User: The target is a bacterial AsnC family transcriptional regulator.

Target sequence: MAQWTFLTNHAHVLMCVAENPNVRLRDVALQVGITERAAQRIVTELEEAGYLEREREGRRNSYRLHTAMPLRHPLDINHRVGELLAIFARPSEGTVAASTDE

Starting antibody Fv, numbered sequentially along each chain: VH: DVKLVESGGGLVKPGGSLKLSCAASGFTFSSYYMSWVRQTPEKRLEWVAIIYSSSGKAYYSDSVKGRFTISRDNAKNTLYLQMSSLKSEDTAMYYCTRAYWSPDSPPYIDYWGQGTSVTVSS VL: DIQMTQSPASLSASVGETVTITCRASGNLLNVLAWYQQKQGKSPQLLVYNADTLADGVPSRFSGSGSGTQYSLKINSLQPEDFGSYYCQHLYPNRSTFGGGTKLEIK

All structures and binding outcomes here are computer predictions, not measurements.

Evaluate how heavy Tyr52Gln, heavy Tyr59Phe and light Pro93Ile together affect this parent sequence. Heavy Tyr52 rests against target Glu53, heavy Tyr59 grazes target Glu47 and Glu48, and light Pro93 sits on target Gly50.

Expert: The mutant is predicted to underperform the parent sequence, which stays. It has no reliable pose from which to read new contacts, and no single mutation can be blamed.

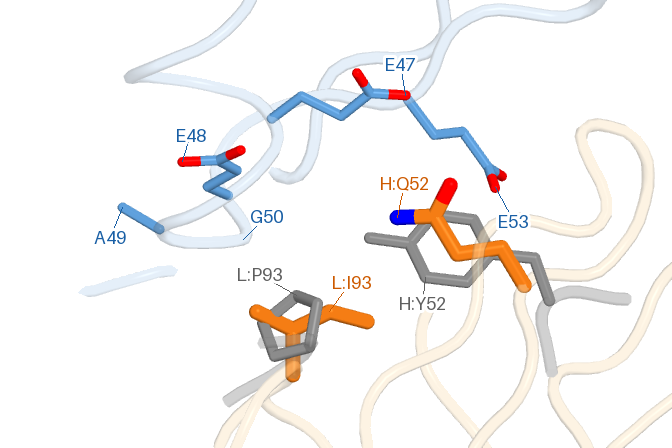
Light Pro93Ile and heavy Tyr52Gln near target Glu47, Gly50 and Glu53, with old side chains gray, new ones orange and target residues blue. Only one of the repeated predictions is pictured each time, with dashes for its possible hydrogen bonds; the discussion ignores those that don't recur across predictions.

User: How's binding affected by light Pro93Leu alone, replacing that CDR-L3 proline on target Gly50?

Expert: Negatively, the prediction says, and the mutant cannot be placed with confidence. Glycine allows a close approach, which a compact, rigid proline may suit better than a longer leucine. The proline stays.

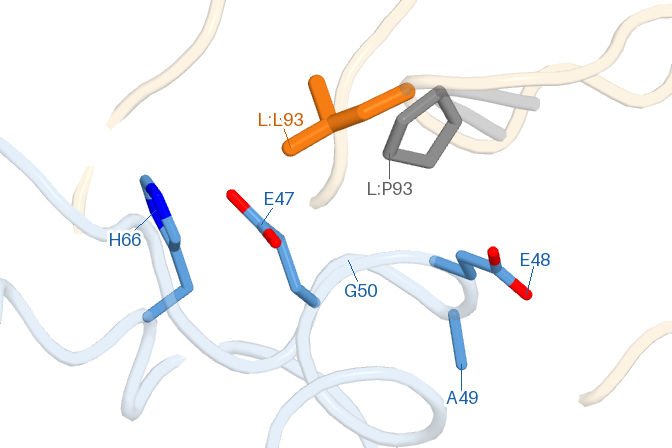
Light Pro93Leu beside target Glu48, Ala49 and Gly50.

User: Is heavy Lys57Tyr likely to be harmful to binding? This CDR-H2 lysine lies against target Glu47 and forms a salt bridge with it, though the like charge of target Arg54 is close.

Expert: Yes, it is predicted to be harmful, so the lysine remains. No dependable pose emerges, but tyrosine cannot form a salt bridge, and that loss plausibly outweighs any relief from repulsion.

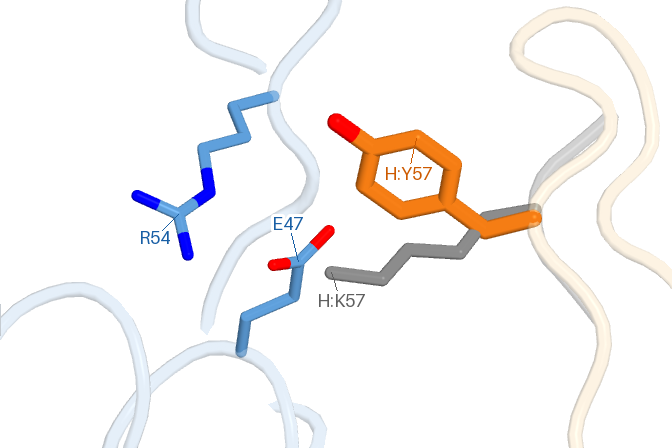
Heavy Lys57Tyr near target Glu47 and Arg54, with the mutant laid onto the parent's pose.

User: Should heavy Ser102Arg go into the affinity-maturation round? The serine, in CDR-H3, only brushes target His66.

Expert: No; it is expected to undermine binding. The bound arrangement is uncertain, though a long, charged side chain may be hard to accommodate here.

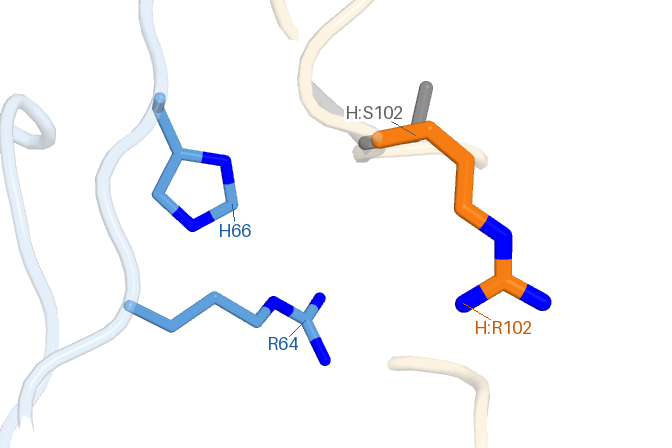
Heavy Ser102Arg near target Arg64 and His66.

User: Evaluate heavy Pro107Asp against the parent sequence. This CDR-H3 proline makes marginal contact with target Met69.

Expert: In predicted binding it probably matches the parent sequence, so it is not adopted. The aspartate finds no lasting partner, and the pose shifts. Heavy Ser53 and Ser55 gain hydrogen bonds to target Arg64 and Glu53 respectively, and heavy Ser54 meets target Glu55. Meanwhile heavy Lys57 loses its salt bridge, heavy Trp101 leaves target Gly50, and heavy Pro103 loses its backbone bond to target Ala68. The gains and losses seem to cancel.

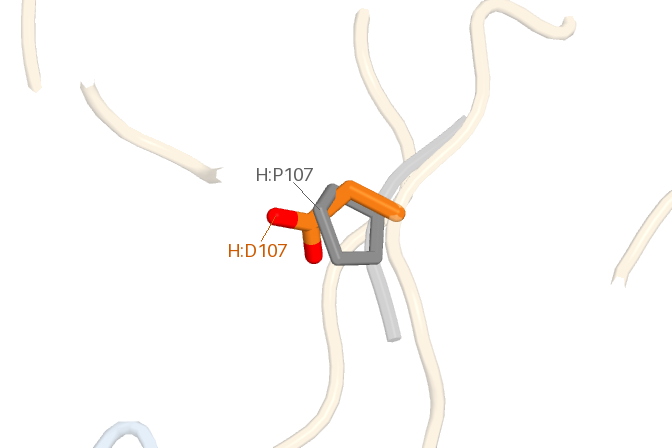
Heavy Pro107Asp, with the parent laid onto the new pose and no target residue close enough to draw.

User: How's binding affected by light Leu30Ser? The leucine, in CDR-L1, lies against target Pro70 and Ile77.

Expert: Positively, by prediction, and this mutant becomes the parent sequence. Serine keeps both contacts, hydrogen-bonds to the backbone of target Ile77, and bonds to target Arg80 through its own side chain and backbone. Light Asn28 also gains a hydrogen bond to target Asn78. A small polar residue probably lets the loop reach polar groups beside the hydrophobic patch.

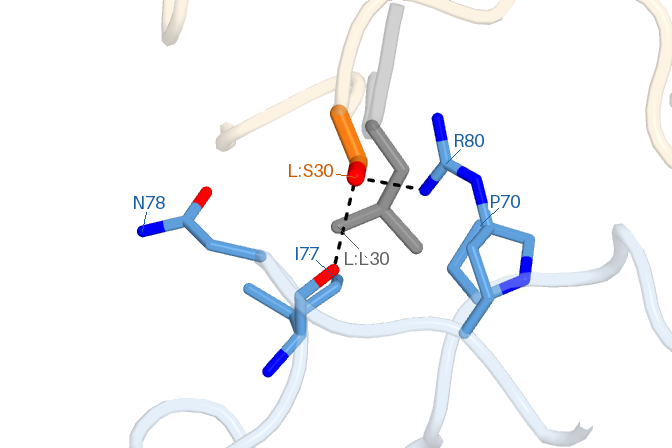
Light Leu30Ser among target Pro70, Ile77, Asn78 and Arg80, with the old binder laid onto the new pose.

User: Are heavy Tyr33Phe and heavy Trp101Phe together likely to be harmful? Heavy Tyr33, in CDR-H1, now contacts and hydrogen-bonds to target Glu53 and His66. Heavy Trp101, in CDR-H3, covers target Gly50, His66 and Met69 and bonds to that histidine.

Expert: No, they are predicted to be beneficial, and both join the parent sequence. Heavy Phe33 rests on target Glu53, and heavy Phe101 on target His66 and Met69. The hydrogen bonds are gone, suggesting that ring packing is enough here. The contacts do not explain the gain or show which mutation supplies it.

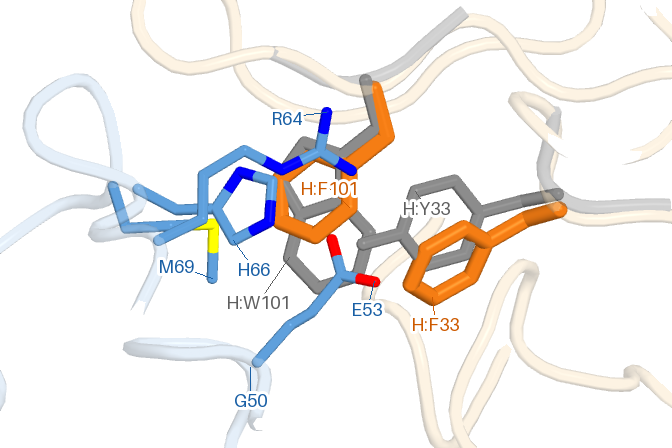
Heavy Trp101Phe and Tyr33Phe around target Glu53, His66 and Met69.

User: Should heavy Ser102Thr, heavy Pro103Thr and light Val32Ile go into the maturation round? Heavy Ser102 grazes target His66, the heavy Pro103 backbone bonds to target Thr67 and Ala68, and light Val32 leans on target Pro70.

Expert: No; together they seem to undermine predicted binding. Heavy Thr102 bonds through its backbone to target His66, heavy Thr103 keeps the proline's partners and adds the backbone of target Leu65, and light Ile32 still meets target Pro70. However, heavy Pro106 comes off target Ala68. The extra hydrogen bonds may not repay lost packing or loop rigidity.

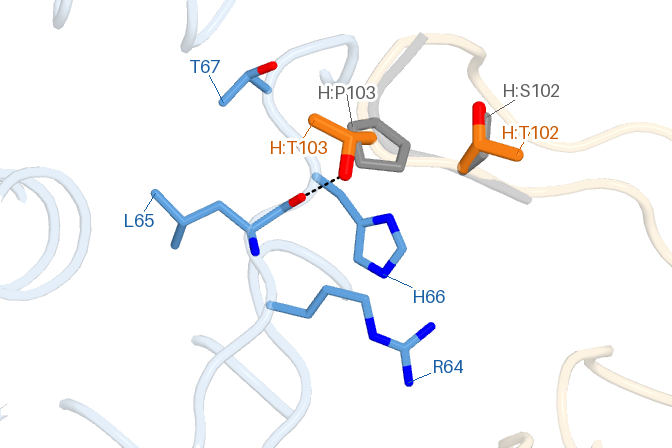
Heavy Pro103Thr and Ser102Thr alongside target Leu65, His66 and Thr67.

User: Evaluate heavy Phe101Arg, heavy Ser105Phe and light Val32Tyr together. The phenylalanine sits on target His66 and Met69, the serine skims target Ala68, and the valine contacts target Pro70.

Expert: This mutant is predicted to fall far below the parent sequence and is dropped. It yields no trustworthy pose. Replacing a packed ring with a charge could hurt, as could crowding from the new aromatics.

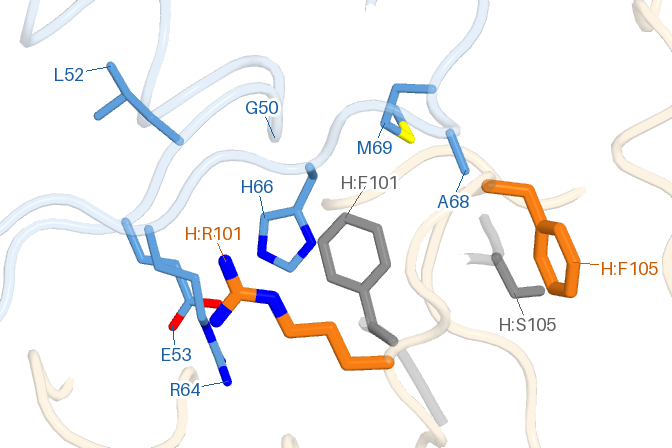
Heavy Phe101Arg and Ser105Phe near target His66, Ala68 and Met69, with the mutant laid onto the parent's pose.

User: How's binding affected by heavy Ser54Leu with heavy Phe101Gly? The serine lightly touches target Glu53, Arg54 and Glu55, while the ring lies on target His66 and Met69.

Expert: Very negatively in the prediction, so neither is kept. The pose is unresolved. Glycine leaves no side chain to pack, a plausible cause, although the leucine may contribute.

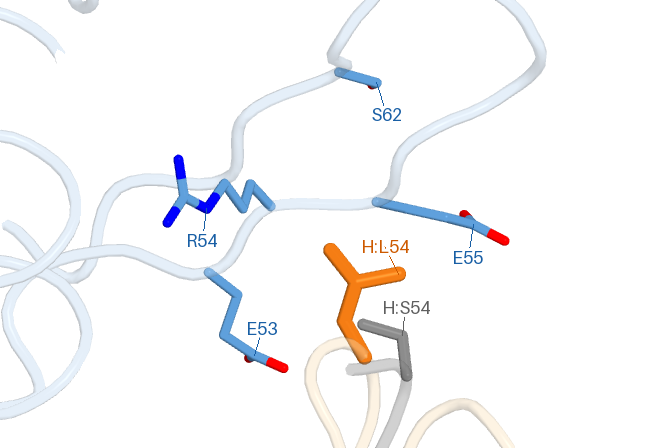
Heavy Ser54Leu near target Glu53, Arg54 and Glu55.

User: Is light Val32Ile alone likely to be harmful? This is the CDR-L1 valine on target Pro70.

Expert: Yes, it is modelled as harmful, and valine stays. Isoleucine touches the same proline, so the contacts offer no explanation. This mutation may account for some of the loss seen when it accompanies the threonines.

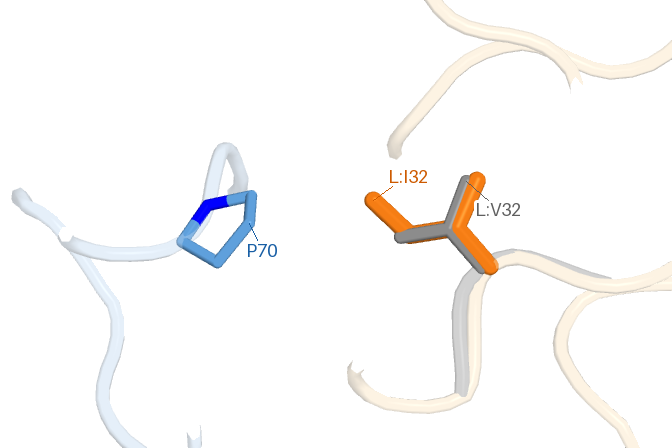
Light Val32Ile against target Pro70.

User: Should heavy Ser102Thr go in by itself, where serine just reaches target His66?

Expert: Optional; predicted binding seems unaffected, and the parent sequence keeps serine. The threonine's backbone bonds to target His66, and heavy Pro103 gains contact with target Arg64. Unlike arginine, this small substitute appears tolerated, but its added contacts bring no evident benefit.

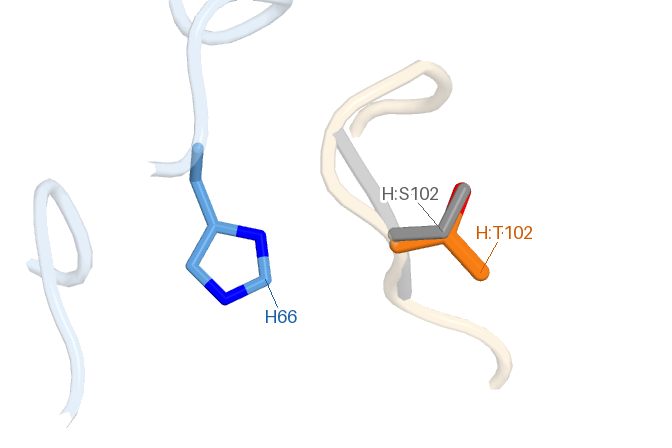
Heavy Ser102Thr beside target His66.

User: Evaluate heavy Ser53Arg, heavy Phe101Asp and light Asn94Pro together. The serine hydrogen-bonds to target Glu53, the phenylalanine covers target His66 and Met69, and the asparagine bonds to the backbone of target Glu48.

Expert: The mutant is expected to underperform the parent sequence by a wide margin and is set aside. No convincing pose is found. Each mutation replaces an interacting side chain, so blame is unclear, but a large drop again accompanies loss of the ring at heavy position 101.

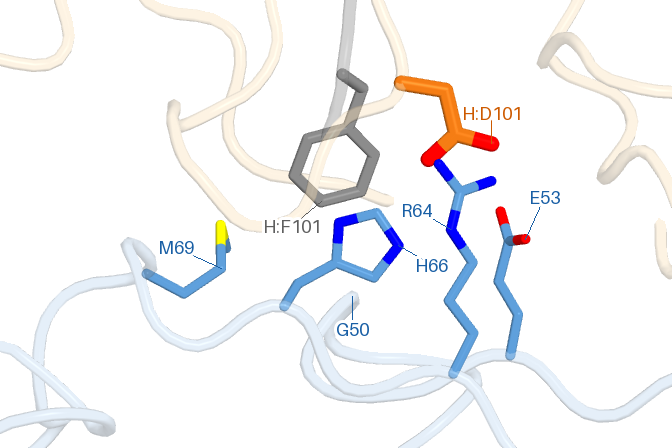
Heavy Phe101Asp near target Gly50, His66 and Met69.

User: How's binding affected by heavy Ser105Leu? This CDR-H3 serine makes glancing contact with target Ala68.

Expert: Negatively, as computed, so serine is retained. Leucine gains no real hold on that alanine. Heavy Ser53 picks up a bond to target Arg64 and heavy Pro107 settles on target Met69, but heavy Pro106 loses target Ala68. The added bulk may disturb its neighbor's packing.

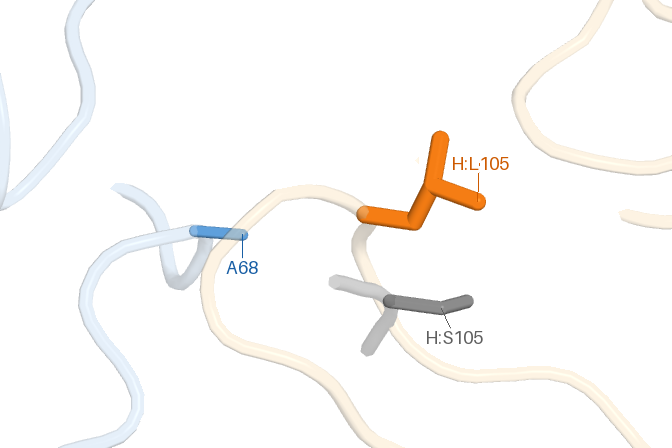
Heavy Ser105Leu near target Ala68.

User: Are heavy Ser53Gly, Ser54Val and Ser55Thr together likely to be harmful? In CDR-H2, the first serine bonds to target Glu53, the second skims target Glu53 through Glu55, and the third brushes target Glu47 and Arg54.

Expert: No, they are predicted to be neutral, and the parent sequence is unchanged. Glycine has no stable contact, valine rests against target Glu55, and threonine remains peripheral. New packing may offset the lost hydrogen bond.

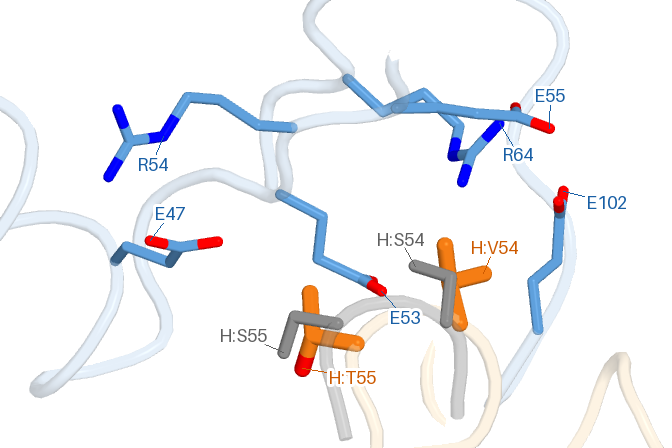
Heavy Ser54Val and Ser55Thr near target Glu47, Glu53, Arg54 and Glu55.

User: Should heavy Tyr52Ala, Phe101Tyr and Pro103Ala go into the maturation round? The tyrosine now bonds to the backbone of target Glu47 and Glu48, the phenylalanine contacts target His66 and Met69, and the proline's backbone bonds to target Thr67 and Ala68.

Expert: Yes; they seem to boost predicted binding, and all enter the parent sequence. Heavy Tyr101 keeps the ring contacts and adds a hydrogen bond to the backbone of target Gly50. Heavy Ala103 preserves the backbone bonds, while heavy Ala52 only grazes target Glu53.

Nearby, heavy Lys57 trades packing against target Glu47 for a salt bridge with target Glu48, heavy Tyr59 bonds to the target Glu47 backbone, and heavy Ser53 bonds to target Arg64. The new hydroxyl and room for CDR-H2 to resettle could both help, but neither is isolated.

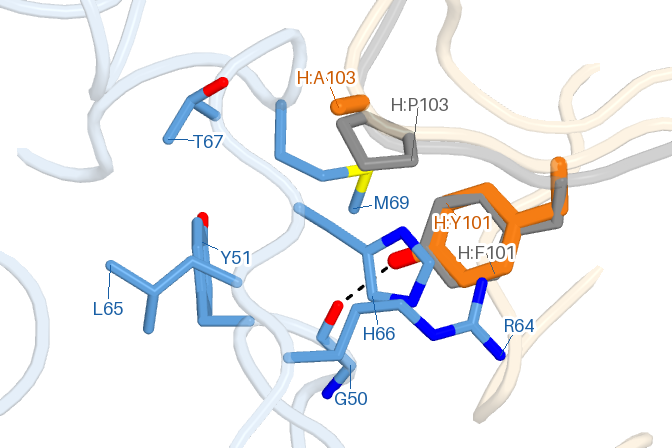
Heavy Pro103Ala and Phe101Tyr near target Gly50, His66, Thr67 and Met69.

User: Which design is best overall, and what does this target want from a binder?

Expert: The best carries light Leu30Ser and heavy Tyr33Phe, Tyr52Ala, Trp101Tyr and Pro103Ala. It is predicted to bind far better than the starting antibody, with moderate confidence in the modelled interface.

Its sequence: VH: DVKLVESGGGLVKPGGSLKLSCAASGFTFSSYFMSWVRQTPEKRLEWVAIIASSSGKAYYSDSVKGRFTISRDNAKNTLYLQMSSLKSEDTAMYYCTRAYYSADSPPYIDYWGQGTSVTVSS VL: DIQMTQSPASLSASVGETVTITCRASGNLSNVLAWYQQKQGKSPQLLVYNADTLADGVPSRFSGSGSGTQYSLKINSLQPEDFGSYYCQHLYPNRSTFGGGTKLEIK

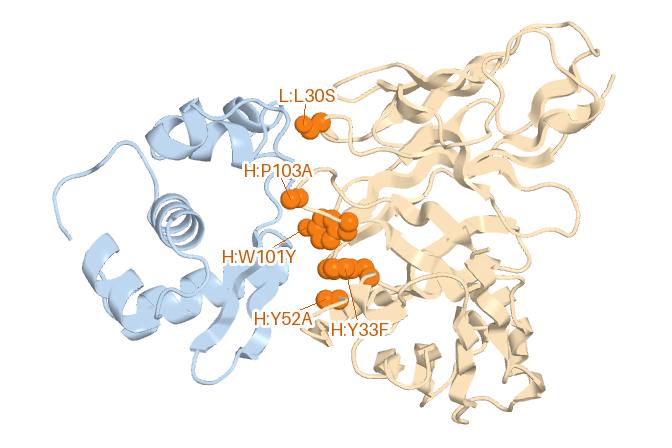
The whole final complex, with the target pale blue, the binder pale orange and side chains that differ from the start as orange spheres.

The predictions favor an aromatic ring at heavy 101 against target His66 and Met69, with tyrosine also reaching target Gly50, and another ring at heavy 33 on target Glu53. Heavy 103 holds target Thr67 and Ala68 through its backbone, so alanine suffices, while heavy Pro106 supplies packing. Heavy 57 suits a positive charge facing target Glu47 and Glu48. On the light chain, they favor a small polar serine at 30 for target Ile77 and Arg80, valine at 32 on target Pro70, and proline at 93 on target Gly50.

They argue against larger residues at light 32 and 93, tyrosine at heavy 57, arginine at heavy 102 and bulk at heavy 105. Nonaromatic residues at heavy 101 look riskiest, though they appear only alongside other mutations.